Designing an antibody Fv against thiamine diphosphokinase from Proteinivorax

The starting design is an antibody Fv, a pair of heavy and light variable domains, modelled on the surface of thiamine diphosphokinase from Proteinivorax. Nothing here comes from a laboratory experiment, and all structures and outcomes are computed.

Target sequence: MIYLFLNGDVPAKSDYYKAQPHKVIAVDGGFNKIPKTLQADILIGDMDSVKKVPIVKTIKHPVEKNQSDLELALEYIFNNHSIKEKIVVFGLTGGRVDHQLFNLFVLREYAKKIDFICETEKEKILVTKGDSLIKNFKGKTFSIFPLEDYQKITIRGAKYPLKEKKINMGDSLTLSNVCIDEELFVYSKGVVAIIINK

Starting design: VH: EVQLQESGPGLVKPSETLSLTCTVSGDSISKYLVNWIRQPPGRALEWMGYIDTVGDTSYSLSLRSRITISRDTSKNQYSLRLSSVTAADTAMYYCALESPDTNRIDYWGQGTTVTVSS VL: DIVLTQSPSSLSASVGDRVTITCRASESALLFGKNYLHWFQQKPGKAPKLLIYLASNLQSGVPSRFSGSGSGTDFTLTISSLQPEDFATYYCQQINPNTDTFGQGTKLEIK

Structure prediction before any mutation:
Amino acid sequence: MIYLFLNGDVPAKSDYYKAQPHKVIAVDGGFNKIPKTLQADILIGDMDSVKKVPIVKTIKHPVEKNQSDLELALEYIFNNHSIKEKIVVFGLTGGRVDHQLFNLFVLREYAKKIDFICETEKEKILVTKGDSLIKNFKGKTFSIFPLEDYQKITIRGAKYPLKEKKINMGDSLTLSNVCIDEELFVYSKGVVAIIINK
Amino acid sequence: EVQLQESGPGLVKPSETLSLTCTVSGDSISKYLVNWIRQPPGRALEWMGYIDTVGDTSYSLSLRSRITISRDTSKNQYSLRLSSVTAADTAMYYCALESPDTNRIDYWGQGTTVTVSS
Amino acid sequence: DIVLTQSPSSLSASVGDRVTITCRASESALLFGKNYLHWFQQKPGKAPKLLIYLASNLQSGVPSRFSGSGSGTDFTLTISSLQPEDFATYYCQQINPNTDTFGQGTKLEIK
Repeated sequence: MIYLFLNGDVPAKSDYYKAQPHKVIAVDGGFNKIPKTLQADILIGDMDSVKKVPIVKTIKHPVEKNQSDLELALEYIFNNHSIKEKIVVFGLTGGRVDHQLFNLFVLREYAKKIDFICETEKEKILVTKGDSLIKNFKGKTFSIFPLEDYQKITIRGAKYPLKEKKINMGDSLTLSNVCIDEELFVYSKGVVAIIINK
Repeated sequence: EVQLQESGPGLVKPSETLSLTCTVSGDSISKYLVNWIRQPPGRALEWMGYIDTVGDTSYSLSLRSRITISRDTSKNQYSLRLSSVTAADTAMYYCALESPDTNRIDYWGQGTTVTVSS
Repeated sequence: DIVLTQSPSSLSASVGDRVTITCRASESALLFGKNYLHWFQQKPGKAPKLLIYLASNLQSGVPSRFSGSGSGTDFTLTISSLQPEDFATYYCQQINPNTDTFGQGTKLEIK
């Protein structure tokens, strides 16, 4: 697994903090968000937001560029690590809303090919396409947020099941569902965020 | 000198579960995506699934309802279970180690033949 | 599902011939600037052997008469001067983040 720390709010506790990731990558001020049980291996982005300079590999980028620092971090990952390596994102939410929205849409573009697991204090967020099988959330509420138009969504193991339902961005049909089985199955034709409340 | 050895029953009855173990020597399986690949007699290679470096599985769509891959890193072994077998599951079964850097299979076992017959 | 179609399914050739085998993917193998397509050789009763990785890179220990080319959906394996030990079945493999796929194979026989 690769852990990616963005500059939003990170959970105080996570089972991922107990694991041994292959790499811990910080983006900009995300370096300051890493829990004490982990250490950054790589810092990517503009050094102006870093409050301390540790003994880590630093990848500096020009201040004037056409890509966000998250885009540069993902490009680094896929140039240096397996396309099958799982990516866990911390600090996606809870910071500036403009950064949060842009970062979500950066993840959407990559999620056409790669899945993202995003951890917050209160939610587990999967940014994904195709088949998803989700376990151990029986009784929890969840929403499916379409990130592309012309979706086709199937849900099994939920209070409000769907079969090949056509959905667009902005539709609220997939808001506030409930896991009723041990396994929740979701299929989506395009990229969605599956947001599960802990 | 990484070496892989498949082991398990060569004959399995229809509707039963096929169970194989791959024992690896010369390196730790925790560094690799560990794959099962099969080949029916006279036919093409078929990717079945893998377990990745962190223990998560991925299975081919055609087999995902019947397949389980697991590993034991302390024994440097991983296993395949395929339930509800039929004659169509008769094949040579290979274990294989995939390097995560280029996603290429560097090491293959010699294979073990499994026949599904009553 | 992703499908790899190899052409031809079989061919006959003589020692010294130049041989080309193609692999066409139903979805692009180009991911983040790399073509995730590999080529394998398999002799009867033996495990497959990696020849070419990431479309064009020669695996260590493989003779330089083997080469790979192509990008996206269309890939070619070339044997520049066929040797007696090259009569085998050849497979392409496409790597995706959650799935892998093999082609149906190309059997290369002595003429």

Binder residues carry H: for the heavy chain or L: for the light chain, and target residues have no prefix. Numbering runs sequentially along each chain and follows no antibody scheme.

The Fv sits over a target loop that includes S82, I83, K84 and K86. H:L33 and H:Y50 lie against K84, which forms salt bridges with H:E98 and L:D100. In CDR-H3, H:N103 and the backbone of H:P100 hydrogen-bond to S82. In CDR-H2, H:D56 pairs with K86 and H:V54 rests on M1. The light chain covers a more hydrophobic patch, with L:F32 against F78, Y110 and I114, L:Y36 against I83, and L:P97 against I83 and I114. Beside it, L:L31 leans on K113.

1. Q: What happens when CDR-L1 takes L:F32S and L:K34R together? A: The pair is predicted to destabilize the complex relative to the start. The phenylalanine ring lay against F78, Y110 and I114, whereas serine only grazes E75, F78, N79 and Y110. Arginine engages more than the lysine did, hydrogen-bonding to the F78 backbone and resting on N79. Elsewhere, H:N103 bonds to the I83 backbone and L:L31 reaches F78. Lost aromatic packing plausibly outweighs these gains, though the mutations are not tested separately.

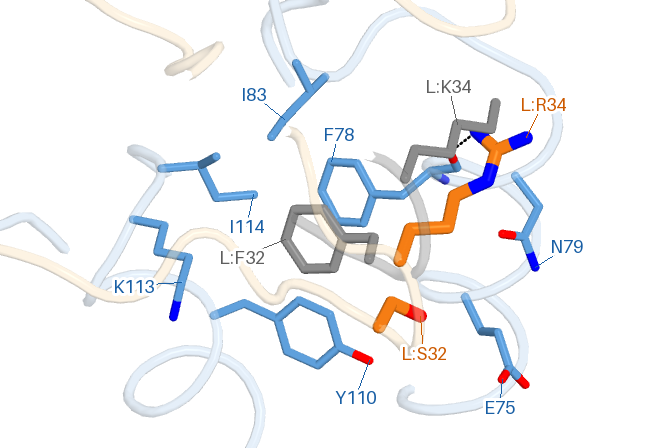
L:F32S and L:K34R near F78, N79, Y110 and I114, with old side chains in gray, new ones in orange and target residues in blue. Each close-up shows one of several predicted models, with close polar atoms joined by dashes; the text follows the consensus of the predictions, so the two can differ.

2. Q: How does the design fare with H:K31N in CDR-H1 and H:E98A in CDR-H3? A: It scores below the starting design. Position 31 makes no lasting contact as either lysine or asparagine. Alanine at 98 gives up the salt bridge to K84 and touches nothing steadily, while H:Y50 and the backbone of L:N96 pick up hydrogen bonds to that lysine. Removing a polar side chain beside K84 may be the cost, but an indirect effect of H:K31N cannot be excluded.

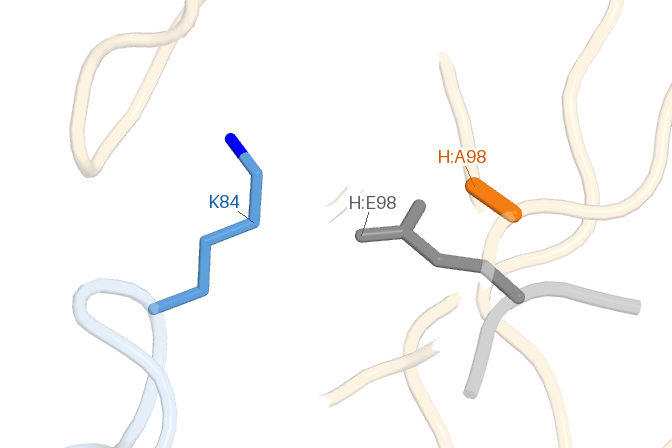
H:E98A beside target K84.

3. Q: What does L:D100S do in CDR-L3? A: It comes out far behind the start in the prediction. Aspartate formed a salt bridge with K84, and the shorter, neutral serine has no stable contact with the target. New interactions appear between H:D52 and K86, H:R64 and D131, and L:E27 and K113, but they do not make up the loss. Since this is a single mutation, it is good evidence that the model values a carboxylate here.

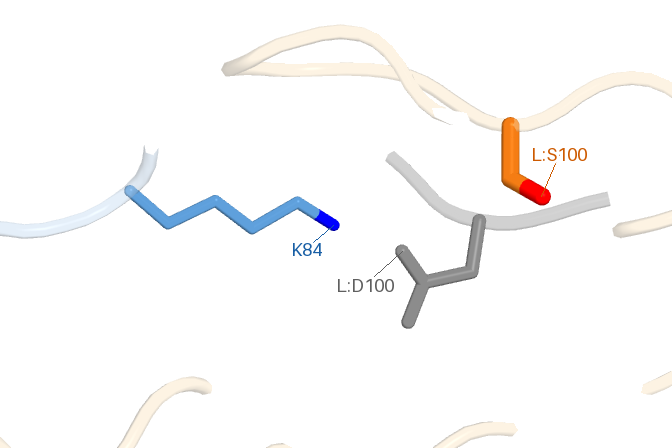
L:D100S beside target K84.

4. Q: What follows from H:N103Y in CDR-H3 with L:F32W in CDR-L1? A: The combination is computed to be highly unfavorable, and the model cannot place the Fv with confidence. In the start, H:N103 hydrogen-bonds to S82 and L:F32 fits against F78, Y110 and I114. Both replacements are bulkier and could crowd these sites, but without a reliable structure neither can be singled out.

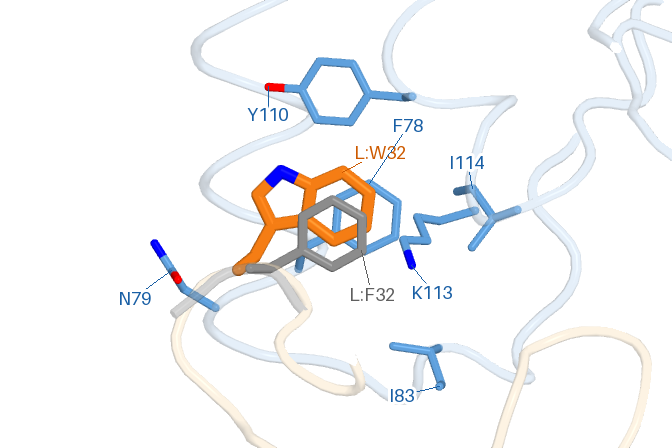
L:F32W near F78, I83, Y110 and I114.

5. Q: What is the effect of L:N98L in CDR-L3? A: The prediction puts it behind the starting design. Asparagine only brushed D115, on a target strand, and leucine now presses against it. A hydrocarbon side chain cannot hydrogen-bond to a carboxylate and may screen it from water, which would explain why closer contact is unhelpful.

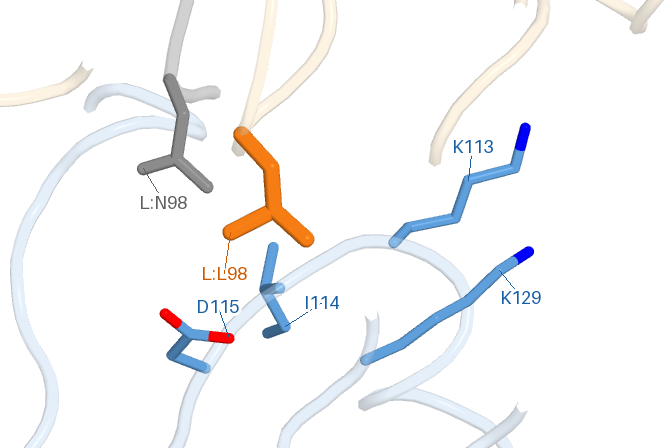
L:N98L near K113, I114, D115 and K129.

6. Q: How do L:K34D and L:N98V perform together? A: They score far below the start, and the binding mode becomes uncertain. The original residues make only glancing contacts, L:K34 with F78 and N79 and L:N98 with D115. One mutation reverses a charge near the end of a target helix, and the other again offers D115 a nonpolar neighbor. Either could hurt, but such light contacts do not explain so large a drop.

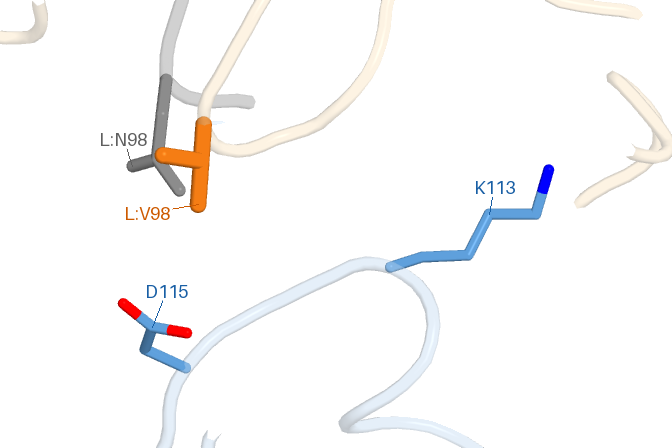
L:N98V near K113 and D115.

7. Q: What comes of pairing H:V54P in CDR-H2 with H:N103Y? A: The model predicts strong destabilization relative to the start and finds no dependable placement. Valine rested on M1, and asparagine bonded to S82. Proline could distort CDR-H2, while tyrosine may be too large for the space beside the target loop. Both designs containing H:N103Y fare badly, which casts suspicion on it, although each includes another mutation.

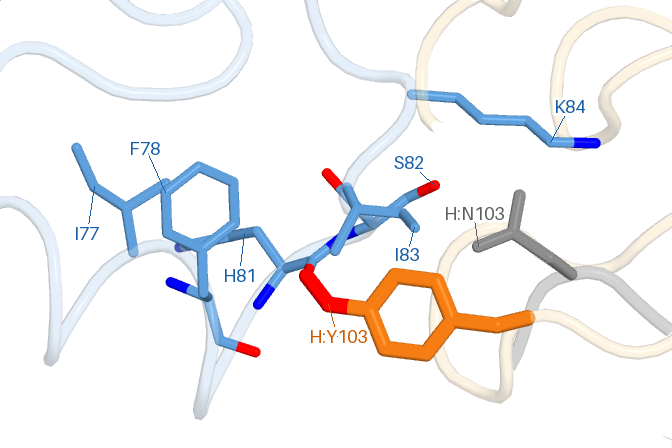
H:N103Y near F78, H81, S82, I83 and K84.

8. Q: What is the result of L:Y36W in CDR-L1 with L:P97L in CDR-L3? A: This design falls far behind the start in the prediction, with no trustworthy structure for the complex. Both original residues lie against I83, and the proline also meets I114. Enlarging both may overfill the space around I83, and losing proline may loosen CDR-L3. These remain inferences, and the contribution of each is unknown.

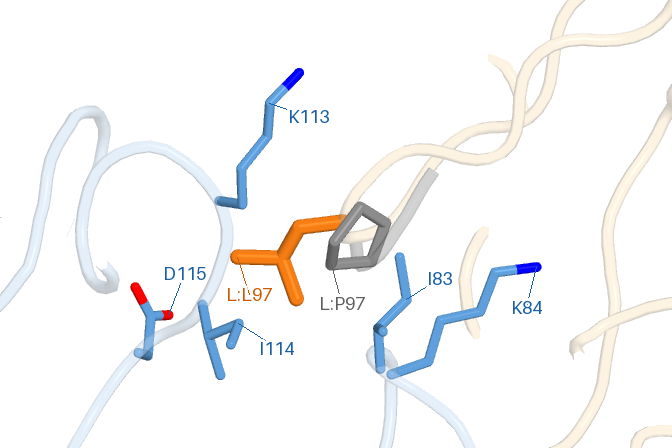
L:P97L near I83, K113, I114 and D115.

9. Q: What does L:N96D change in CDR-L3? A: The design scores about level with the start and is not kept. Asparagine skimmed I83 and K84, whereas aspartate forms a salt bridge with K113. L:E27 also pairs with K113, and L:K34 settles against N79 and bonds to its backbone. The added contacts bring no clear benefit, perhaps because charged groups give up favorable hydration when they pair.

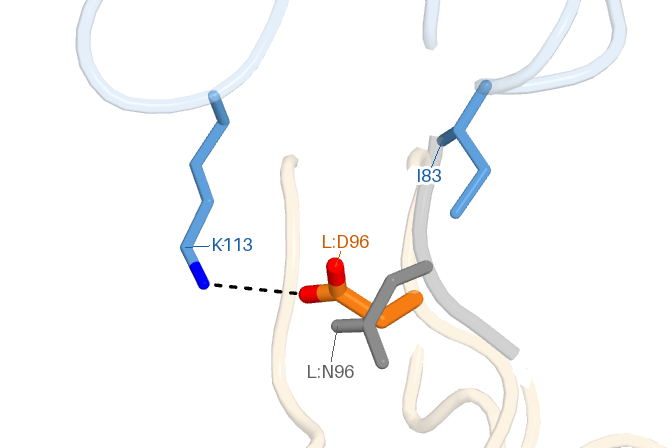
L:N96D near I83 and K113.

10. Q: How does the complex respond to L:L31D in CDR-L1? A: The mutation is computed to be unfavorable compared with the start. Leucine lay against K113, and aspartate keeps that contact while adding a salt bridge. Much of a lysine side chain is hydrocarbon, however, and this one borders a hydrophobic patch. Leucine's nonpolar surface is probably worth more here than the charge pair.

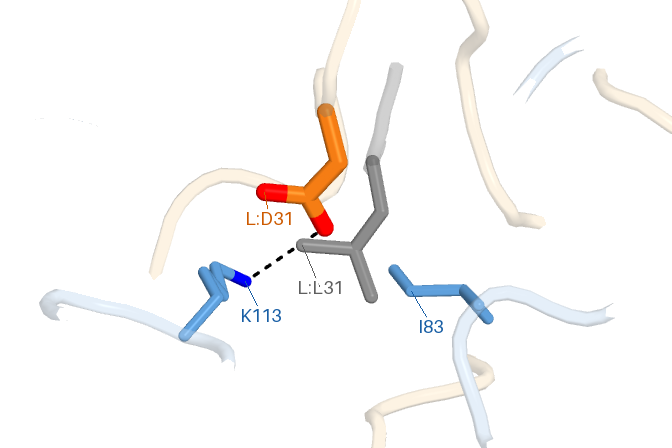
L:L31D near I83 and K113.

11. Q: What happens with H:N103L and L:Y36D? A: Together they are predicted to destabilize the starting complex greatly, leaving its arrangement in doubt. Leucine cannot make the side-chain hydrogen bond that asparagine made to S82. Aspartate replaces the ring that covered I83 with a charge poorly suited to a hydrophobic neighbor. Either could account for the result.

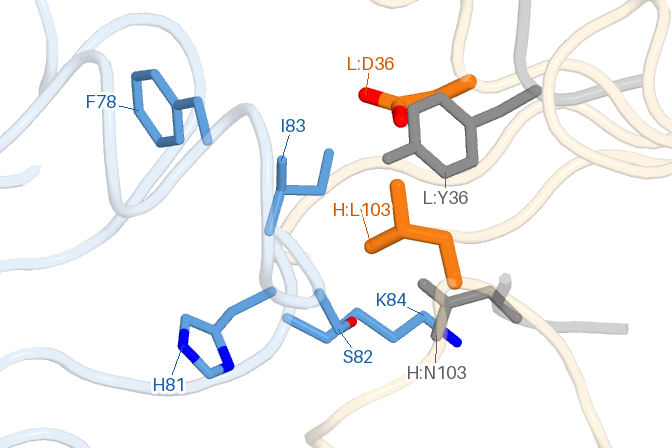
H:N103L and L:Y36D near F78, S82, I83 and K84.

12. Q: What is the effect of H:V54I in CDR-H2? A: The prediction is essentially unchanged, and the start remains the best design so far. Isoleucine rests on M1 just as valine did. The site seems to accept either branched hydrophobic residue without rewarding the extra carbon.

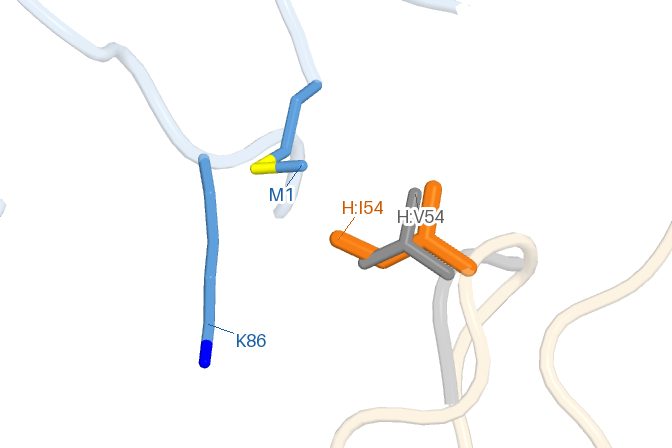
H:V54I near M1 and K86.

13. Q: How does H:E98Q fare in CDR-H3? A: It is predicted to stabilize the complex and becomes the best design so far. The salt bridge to K84 gives way to a faint contact from glutamine. H:Y50 and the L:N96 backbone gain hydrogen bonds to K84, and H:D52 pairs with K86. With L:D100 already serving K84, a further acid may cost more to bury than it returns. The same hydrogen bonds to K84 appeared in the lower-scoring design with H:E98A, so they are unlikely to be the whole explanation. Glutamine may help by keeping glutamate's size and polarity without its charge.

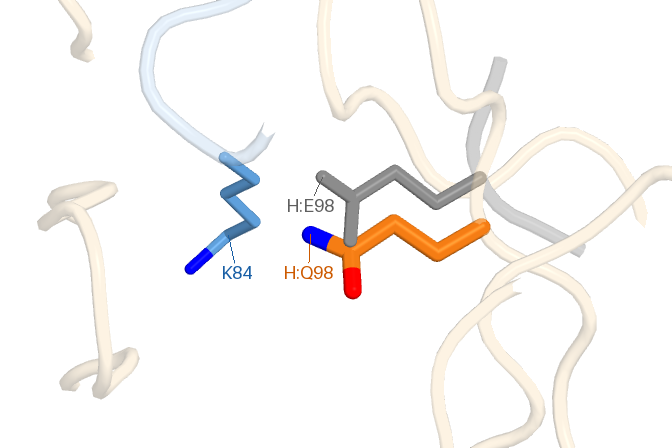
H:E98Q beside target K84.

14. Q: With H:E98Q in place, what do H:P100L and L:Y36F do? A: They come out ahead of the best design so far in the prediction, and both are carried forward. Leucine retains a backbone hydrogen bond with S82 and adds packing against H22 and E85. Phenylalanine covers I83 as tyrosine did, without the hydroxyl. H:Q98 now bonds to S82, and H:D101 to H22 and H81. Meanwhile H:Y50 loses its hydrogen bond to K84, H:N103 its packing on K84, and L:N98 a hydrogen bond to D115. CDR-H3 may be seated better, but the gain belongs to the pair of mutations.

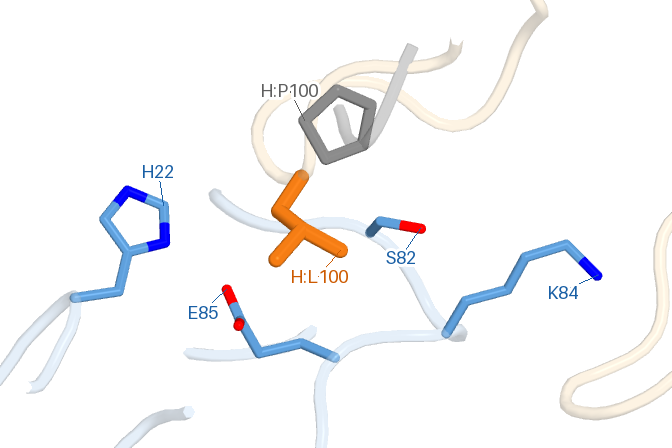
H:P100L near H22, S82, K84 and E85.

15. Q: What comes of adding H:D101N in CDR-H3 and L:L30D in CDR-L1? A: The design scores above the best design so far and takes its place. Asparagine trades the hydrogen bonds to H22 and H81 for light contact with H22, N80, H81 and S82. L:L30 had no steady contact, and aspartate there just reaches K113. Nearby, L:E27 pairs with K129, the L:S28 backbone bonds to K113, and L:L31 meets F78. The salt bridge from H:D52 to K86 is lost, as is the packing of L:F32 on I114 and L:P97 on I83. A more acidic CDR-L1 may suit the neighboring lysines, though neither mutation is isolated.

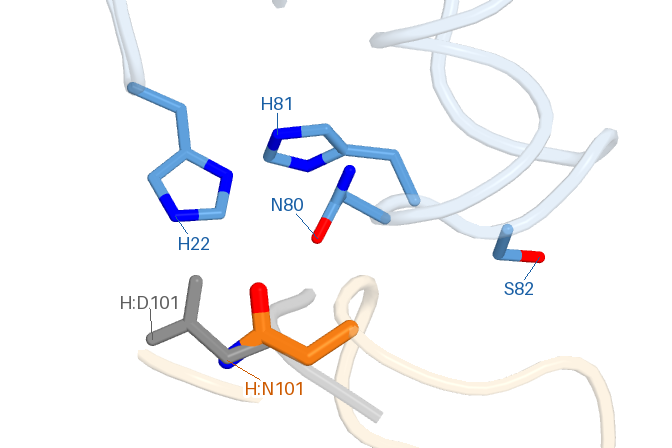
H:D101N near H22, N80, H81 and S82.

16. Q: What happens when CDR-H3 then takes H:N101D and H:T102N? A: The computed result is about even with the best design so far, and neither mutation is kept. The restored aspartate only skims H22, N80 and S82, much like asparagine, and H:D52 regains its salt bridge to K86. Position 102 bonds to S82 through its backbone with either side chain, which may explain its tolerance. The result hints that L:L30D mattered more than H:D101N in the previous step, although H:T102N clouds that comparison.

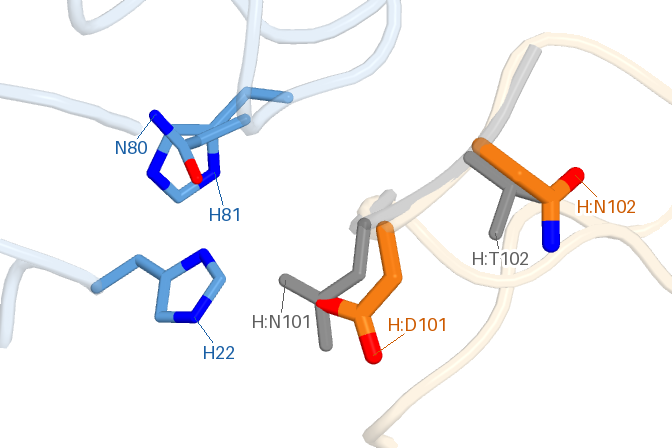
H:N101D and H:T102N near H22, N80 and H81.

The best design overall is design 15, which carries H:E98Q, H:P100L, H:D101N, L:L30D and L:Y36F. It scores far above the start and its interface is modelled with confidence, but whether it really binds is unknown.

Final design: VH: EVQLQESGPGLVKPSETLSLTCTVSGDSISKYLVNWIRQPPGRALEWMGYIDTVGDTSYSLSLRSRITISRDTSKNQYSLRLSSVTAADTAMYYCALQSLNTNRIDYWGQGTTVTVSS VL: DIVLTQSPSSLSASVGDRVTITCRASESADLFGKNFLHWFQQKPGKAPKLLIYLASNLQSGVPSRFSGSGSGTDFTLTISSLQPEDFATYYCQQINPNTDTFGQGTKLEIK

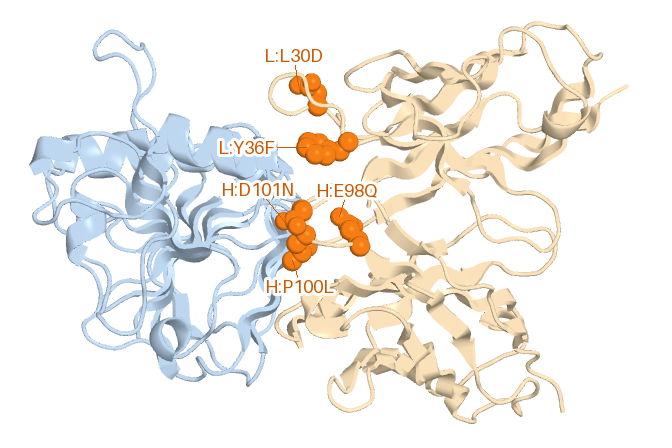
The whole final complex, with the target in pale blue, the binder in pale orange and side chains that differ from the start as orange spheres.

For this target, the predictions favor a close fit around the loop from S82 to K86. K84 wants an acid at L:100, with H:L33 and H:Y50 packed alongside, while neutral glutamine is preferred to glutamate at H:98. S82 takes hydrogen bonds from H:Q98, H:N103 and the backbones of H:L100 and H:T102, and H:L100 also lies against K84 and E85.

The patch around F78, I83 and Y110 appears to want moderately sized hydrophobic residues, supplied by L:L31, L:F32, L:F36 and L:I95. K113 accepts packing from L:L31 and L:P97 and hydrogen bonds from L:N96 and the L:S28 backbone, while D115 is better served by asparagine than leucine at L:98. Around these contacts, the final model pairs H:D56 with K86, L:E27 with K129 and the framework residue H:R64 with D131.

The predictions argue against removing the acid at L:100, putting a nonpolar residue beside D115, or trading L:L31 for a salt bridge. With less certainty, because the evidence comes from paired mutations, they also discourage replacing H:N103, changing L:K34 or L:P97, and substituting tryptophan or small polar residues for the rings at L:32 and L:36.